Interviewer: The target is a bacterial chemotaxis protein, or possibly one domain of it: MTDENRKIWERISSYAEEALKDIDPQKTQVSVQLDALRPVMNEIAAEKGMSLEDVFILYMDLASEAAVEAEAKFQAEMGEEGQGFSGRANSL

The starting nanobody, numbered sequentially along the chain, is: QLQLVESGGGLVQAGGSLRLSCTASGSDYNMGWFRQGPGKEREFVAVILWGDGSTYYVDSVKGRFTISRDNAKNTLYLQMNSLKSEDTAVYYCAAFYLFIPGKFYWGKGTRVTVSS

In silico complex, binder last:
Amino acid sequence: MTDENRKIWERISSYAEEALKDIDPQKTQVSVQLDALRPVMNEIAAEKGMSLEDVFILYMDLASEAAVEAEAKFQAEMGEEGQGFSGRANSL
Amino acid sequence: QLQLVESGGGLVQAGGSLRLSCTASGSDYNMGWFRQGPGKEREFVAVILWGDGSTYYVDSVKGRFTISRDNAKNTLYLQMNSLKSEDTAVYYCAAFYLFIPGKFYWGKGTRVTVSS
């Protein structure tokens, strides 16, 4: 992940932590979650000359990259005897 | 523990079609497809959101790929039409919650090779 992309990912993630702190994502419609994040995503869209949809797609790409990086680091620390994928290992 | 099992990969000629499947052991997740081409990082392909079923695609596959889900079977599909050599990759099924830091569950992947 480039430094610019890491800043974008951290910006959205930090905003989401505060904006969604009182909700249960398993019990809350995804549209409600997206609406809560609209302010930060609109700011990035304006700054980068992107549509809101394109900012969401960029976030999906960045979040997956972060998850892959976290899994790779976990397996390197556990050695070759370690296990394959786990849901916890992909969490940040 | 959520388990994801992909299938449907293979060798196909350019212009051809494949349908990928991913069976999940659980429900109530946003689900999507990501791919990793030779010497490249894993990249977003398509997602179908839990609840309203909204879909989003990376521009390079719009109009060619269709993501869908059969909730009765807990199965995610990717219909891939008009395949190009650039679509050659290992395709990964993913299940996740939006905006929870890095909470992704991955399948082991299914290989798609598009020959010219």

Designer: Every structure and effect on binding here is computed, reflecting how a prediction model rates the interface, and nothing is measured.

Interviewer: The first step changes binder Phe99 to Leu and Phe104 to Met. Phe99 fills a pocket of target Ile12, Ala16, Leu20, Leu34, Leu37 and Tyr59, while Phe104 lies against target Met60, Ala63, Ser64 and Ala67. What happens?

Designer: The score is about level, so the starting design remains the template, the best so far. The binder shifts, and Leu99 meets target Ala16, Ala19, Ile23, Gln33 and Leu37, while Met104 keeps Ala63 and Ser64. New backbone hydrogen bonds to target Gln33 may offset the lost aromatic packing.

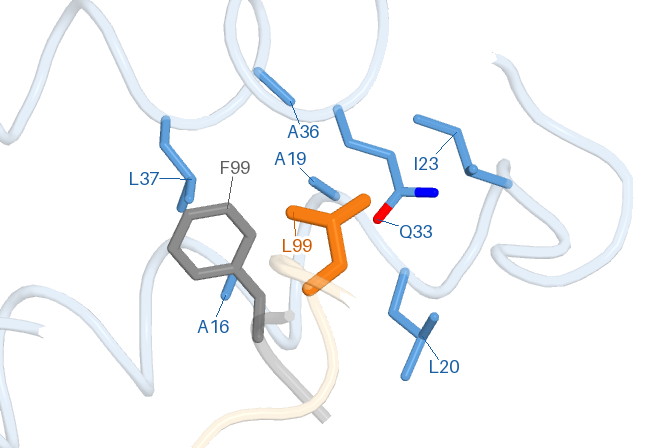
Binder Phe99 (gray) to Leu (orange), with target residues including Ala16, Ile23 and Leu37 in blue. The close-ups each come from a single predicted structure, whose polar contacts are dashed; the text goes by what most predictions agree on, which may be fewer bonds.

Interviewer: Next come binder Gly51 to Asp, Leu98 to Asp, Gly102 to Asn and Tyr105 to Phe. Gly51 grazes target Gln29, Leu98 contacts target Leu34 and Phe56, and the others lack steady partners.

Designer: Together they are computed to be neutral. In a shifted pose, Asp98 meets target Pro25, and Asp51 hydrogen-bonds to the backbone of target Val30 and Ser31. Those bonds may compensate for binder Phe99 losing part of its pocket.

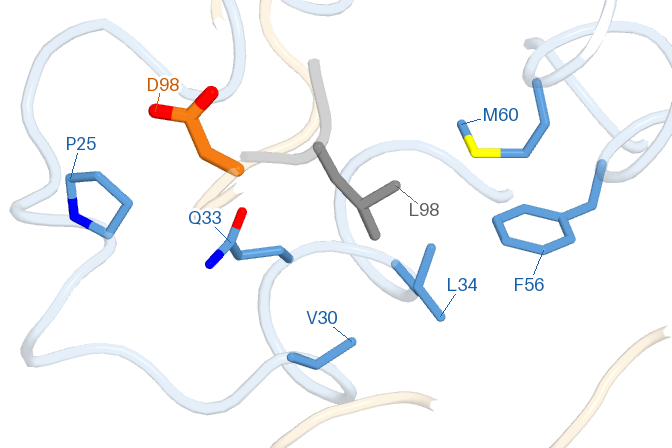
Binder Leu98 to Asp, with target Pro25, Leu34 and Phe56.

Interviewer: What about enlarging the binder's pocket residue, Phe99 to Trp?

Designer: The score hardly moves. Trp99 keeps the pocket contacts and adds target Phe56, but binder Leu98 and Phe104 lose target Leu34 and Met60 respectively, perhaps cancelling the gain.

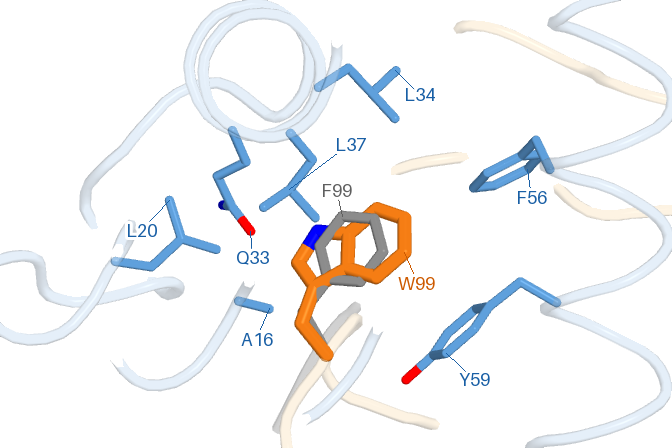
Binder Phe99 to Trp, with target Leu20, Phe56 and Tyr59.

Interviewer: And binder Tyr56 to Leu with Leu98 to Ala? Both touch target Phe56, with Tyr56 also on Glu53 and Leu98 on Leu34.

Designer: That pair is inferior by the score. The binder cannot be placed reliably, so lost packing around target Phe56 is only a guess.

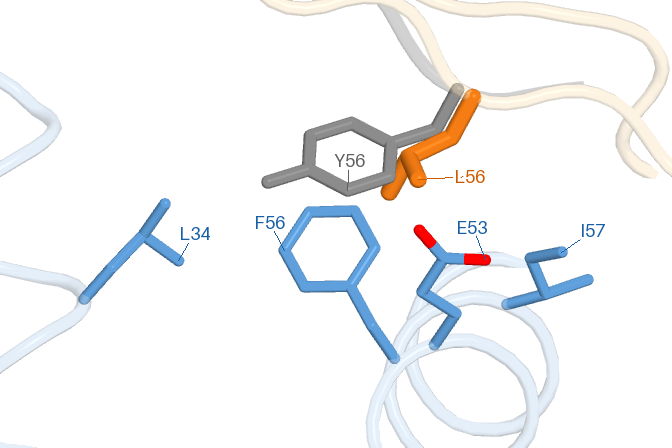
Binder Tyr56 to Leu, with target Glu53, Phe56 and Ile57.

Interviewer: Binder Pro101 has no consistent target contact. What does Pro101 to Gly do?

Designer: It comes out about even. Gly101 finds no partner either, but the pose moves. Binder Trp50 reaches target Lys27, and binder Leu98 exchanges target Leu34 for Vale30's neighbourhood, contacting Val30 and Met60. Gains and losses appear to balance.

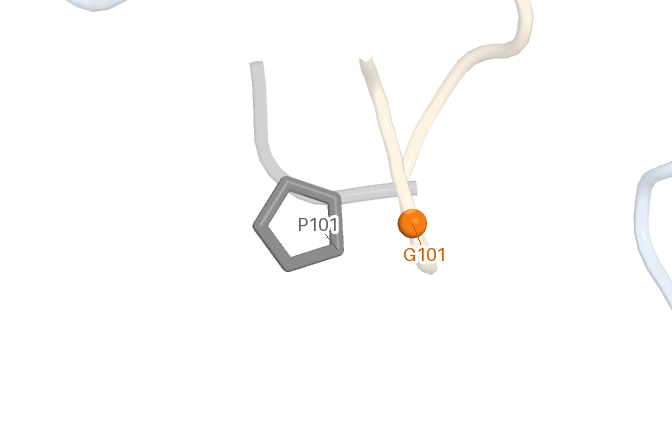
Binder Pro101 to Gly, with the old binder overlaid on the new pose.

Interviewer: Now take binder Lys103 to Leu and Phe104 to Met. Only Phe104 has steady contacts, along the target's Met60 helix.

Designer: The computed effect is neutral. The binder shifts, Leu103 stays unengaged, and Met104 retains target Ala63 and Ser64, suggesting that the ring is dispensable.

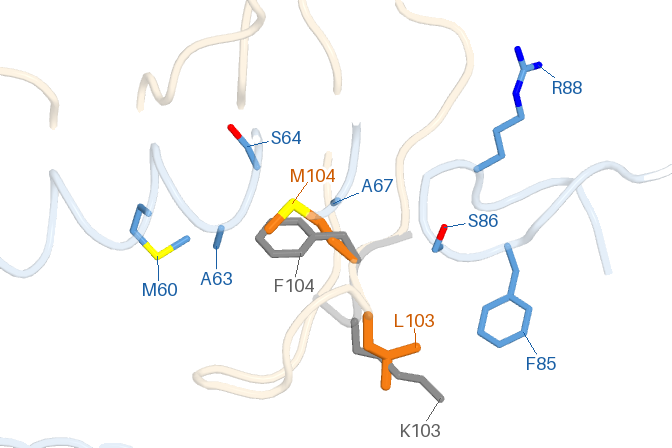
Binder Lys103 to Leu and Phe104 to Met, with target Met60, Ala63 and Ser64.

Interviewer: How about binder Phe99 to Glu in the pocket, with Lys103 to Thr outside the contacts?

Designer: This is computed to be unfavorable. In an altered pose, Glu99 touches only target Leu20 and Pro25, and Thr103 has no partner. A carboxylate probably suits this hydrophobic pocket poorly, since burying a charge means stripping away its water.

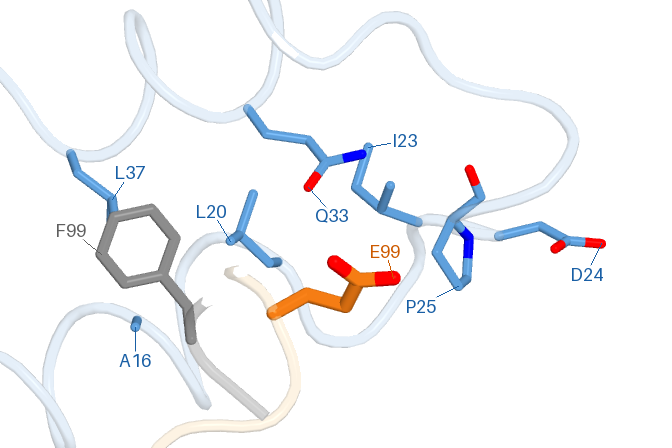
Binder Phe99 to Glu, with target Leu20, Pro25 and Leu37.

Interviewer: What of binder Leu98 to Phe alone, beside target Leu34 and Phe56?

Designer: By the score, it is inferior. Phe98 keeps target Phe56 and gains Val30 and Met60, but loses Leu34. The rigid ring may fit less well than branched leucine.

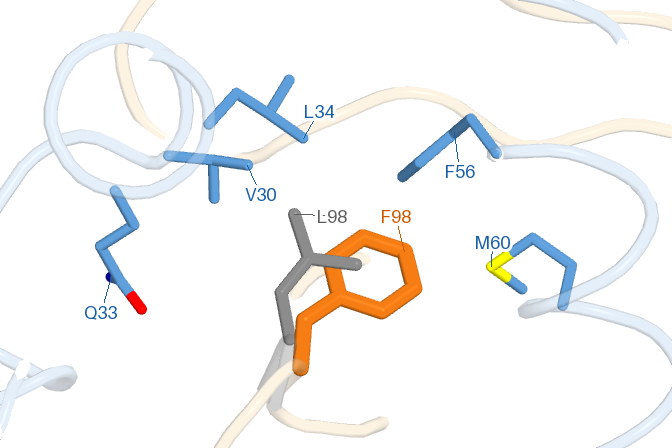
Binder Leu98 to Phe, with target Val30, Leu34, Phe56 and Met60.

Interviewer: The next step combines binder Tyr56 to Lys, Phe96 to Thr, Ile100 to Leu and Gly102 to Arg. Tyr56 touches target Glu53 and Phe56, Phe96 target Met60, and Ile100 target Pro25, while Gly102 is unengaged.

Designer: The combination is far inferior by the score, with no dependable pose. Removing two aromatic contacts could be responsible, but no change is isolated.

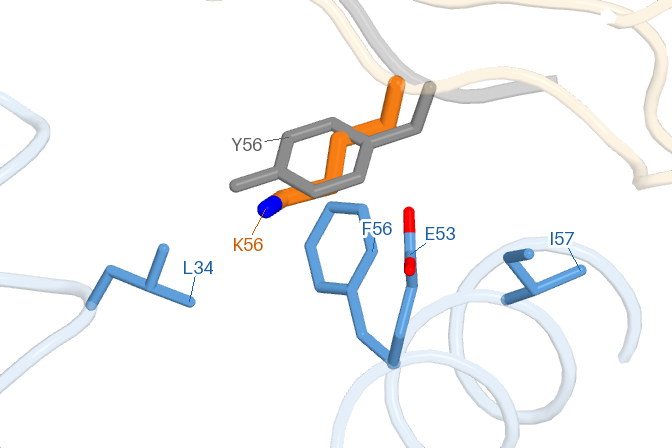
Binder Tyr56 to Lys, with target Glu53 and Phe56.

Interviewer: Then binder Trp50 to Asn, Gly51 to Ser, Asp52 to Ile and Tyr56 to Leu? The first two brush target Val30 and Gln29, Asp52 has no partner, and Tyr56 rests on target Glu53 and Phe56.

Designer: These roughly tie with the template, which stays. The first three remain peripheral, while Leu56 keeps both contacts and adds target Ile57. Leucine seems adequate here, which casts suspicion on Leu98 to Ala in the earlier pair.

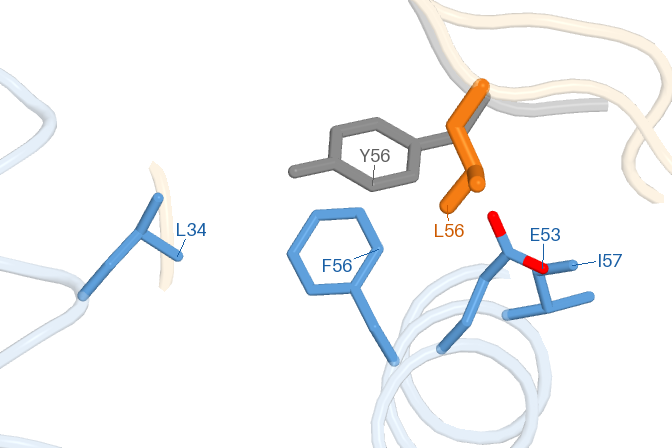
Binder Tyr56 to Leu, with target Glu53, Phe56 and Ile57.

Interviewer: Consider binder Leu49 to Glu, Gly51 to Tyr, Asp52 to Tyr and Phe99 to Gln. Leu49 contacts target Val30, Phe99 occupies the pocket, and the others touch little or nothing.

Designer: They are computed to be strongly unfavorable, and the binder's placement becomes uncertain. Making two hydrophobic contact residues polar is a plausible cause.

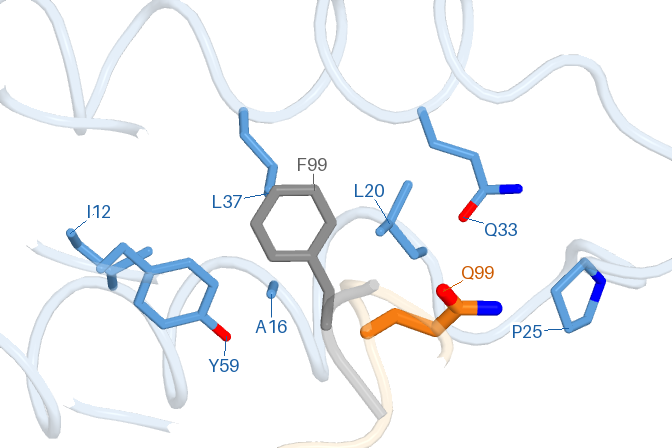
Binder Phe99 to Gln, with target Ile12, Leu20 and Tyr59.

Interviewer: What about binder Asp28 to Gly, Asp52 to Glu, Phe99 to Leu and Lys103 to Asp? Only Phe99, in its pocket, touches the target steadily.

Designer: This design is superior by the score and becomes the template. Leu99 contacts target Ala16, Ala19, Leu20, Ile23, Gln33 and Leu37, while the other three stay unengaged. As the pose shifts, binder Val47 reaches target Phe56, and binder Leu98 gains a backbone hydrogen bond to target Tyr59. The loop may seat better, but Leu99 also appears in the neutral first step, so it cannot take sole credit.

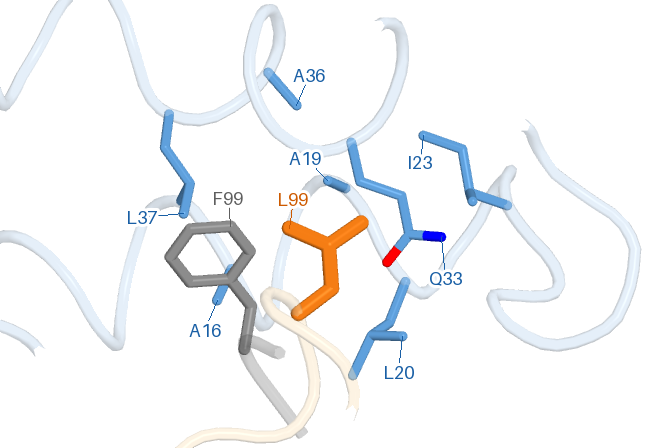
Binder Phe99 to Leu, with target Ala19, Leu20, Ile23 and Leu37.

Interviewer: On that template come binder Tyr97 to Trp, Leu98 to Tyr, Leu99 to Asn and Gly102 to Leu. Tyr97 touches target Pro25 and Gln26, and Leu98 target Leu34, Phe56 and Tyr59. Leu99 fills the pocket, and Gly102 skims the surface near target Ala63.

Designer: The score rates this far inferior. The binder moves, leaving Trp97 on target Gln26, Tyr98 on target Gln33 and Leu37, and Leu102 on target Ala63. Asn99 scarcely touches anything, so lost pocket packing probably contributes.

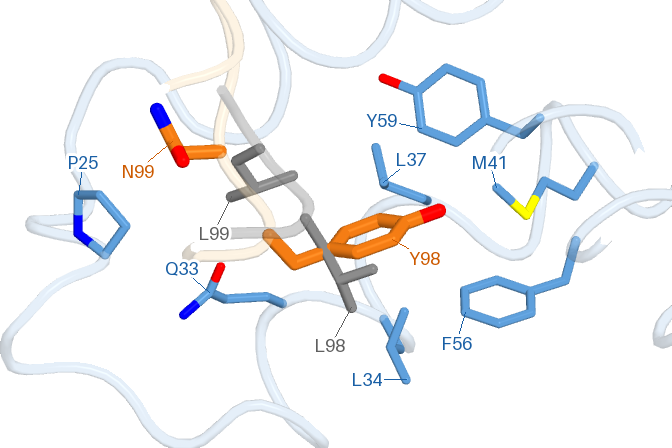
Binder Leu98 to Tyr and Leu99 to Asn, with target Pro25, Gln33 and Leu37.

Interviewer: And binder Asn30 to Ser, Tyr97 to Asp, Asp103 to Tyr and Phe104 to Ala? Asn30 grazes target Val30, Tyr97 covers target Pro25 and Gln26, and Asp103 is unengaged. Phe104 contacts target Ala63 and Ser64, with a backbone hydrogen bond to Arg88.

Designer: That set is computed to be very unfavorable, and no trustworthy pose emerges. Losing bulky side chains on both flanks of the pocket-binding loop may remove its support.

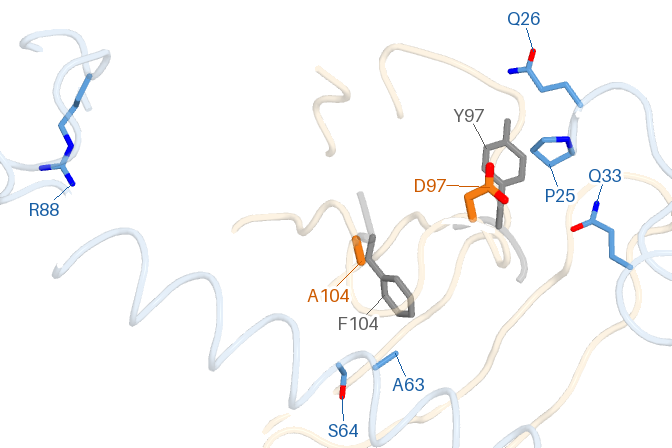
Binder Tyr97 to Asp and Phe104 to Ala, with target Pro25, Gln26, Ala63 and Ser64.

Interviewer: Next are binder Ile100 to Arg and Pro101 to Ala. Ile100 now touches target Leu20 and Pro25, and Pro101 target Trp9, Ser13, Ala16 and Tyr59.

Designer: The pair is computed to be favorable, and both join the template. Arg100 keeps only target Leu20, and Ala101 only target Tyr59. The contacts do not explain the gain.

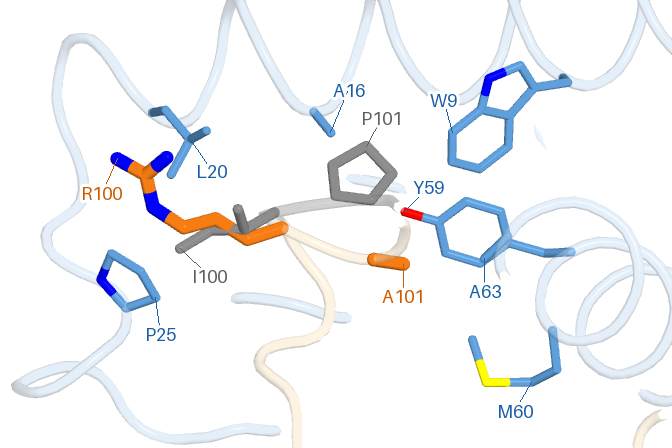
Binder Ile100 to Arg and Pro101 to Ala, with target Leu20, Pro25 and Tyr59.

Interviewer: What does binder Phe104 to Met do alone, where the ring rests on target Ala63 and Ser64?

Designer: It is superior by the score and is carried forward. Met104 keeps the same partners, while binder Phe44 loses its packing against target Asp61. Flexible methionine may fit the helix better, though apparently only in some contexts, since earlier pairs containing it are neutral.

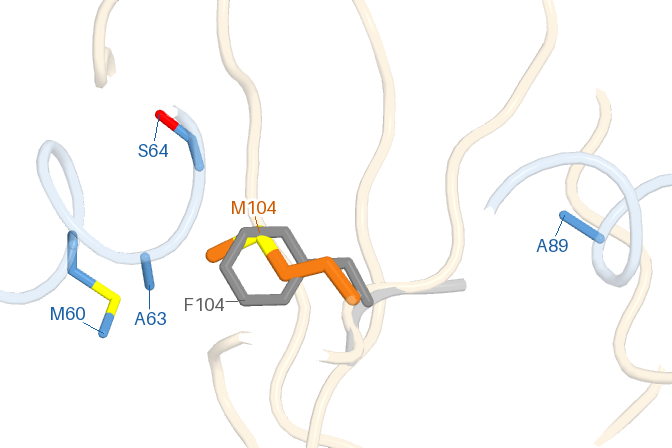
Binder Phe104 to Met, with target Met60, Ala63 and Ser64.

Interviewer: Which design is best overall?

Designer: This last template, which is far superior to the start by the score and has a confidently predicted interface. It carries Gly28, Glu52, Leu99, Arg100, Ala101, Asp103 and Met104: QLQLVESGGGLVQAGGSLRLSCTASGSGYNMGWFRQGPGKEREFVAVILWGEGSTYYVDSVKGRFTISRDNAKNTLYLQMNSLKSEDTAVYYCAAFYLLRAGDMYWGKGTRVTVSS

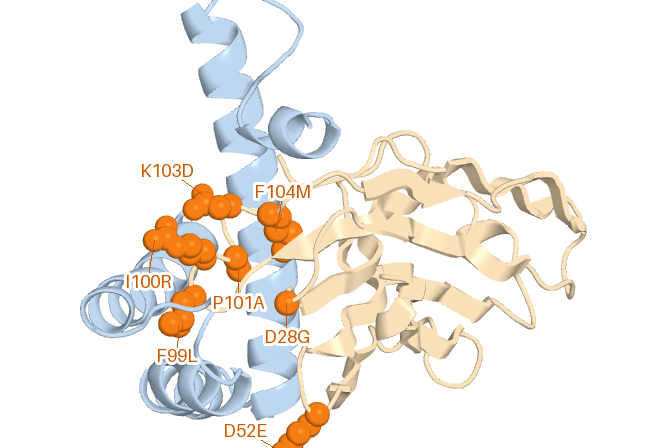
The final complex, with the target pale blue, the binder pale orange and changed side chains as orange spheres.

Interviewer: So what does this target want from a binder?

Designer: The predictions favor a hydrophobic residue at binder position 99, in the pocket around target Ala16, Leu20 and Leu37. Leu, Phe and Trp all fit. They also favor Leu98 against target Leu34 and Phe56 and, in the final loop, Met104 against target Ala63 and Ser64.

Around that core, binder Phe34, Phe44 and Phe96 cover target Met60, binder Tyr56 meets target Phe56, binder Tyr97 rests on target Pro25 and Gln26, and binder Lys62 forms a salt bridge with target Glu53.

The predictions argue against Phe at binder position 98. On evidence from combined changes only, they also discourage Ala there, polar or charged residues at 99, and replacing several aromatic contacts with small or polar side chains.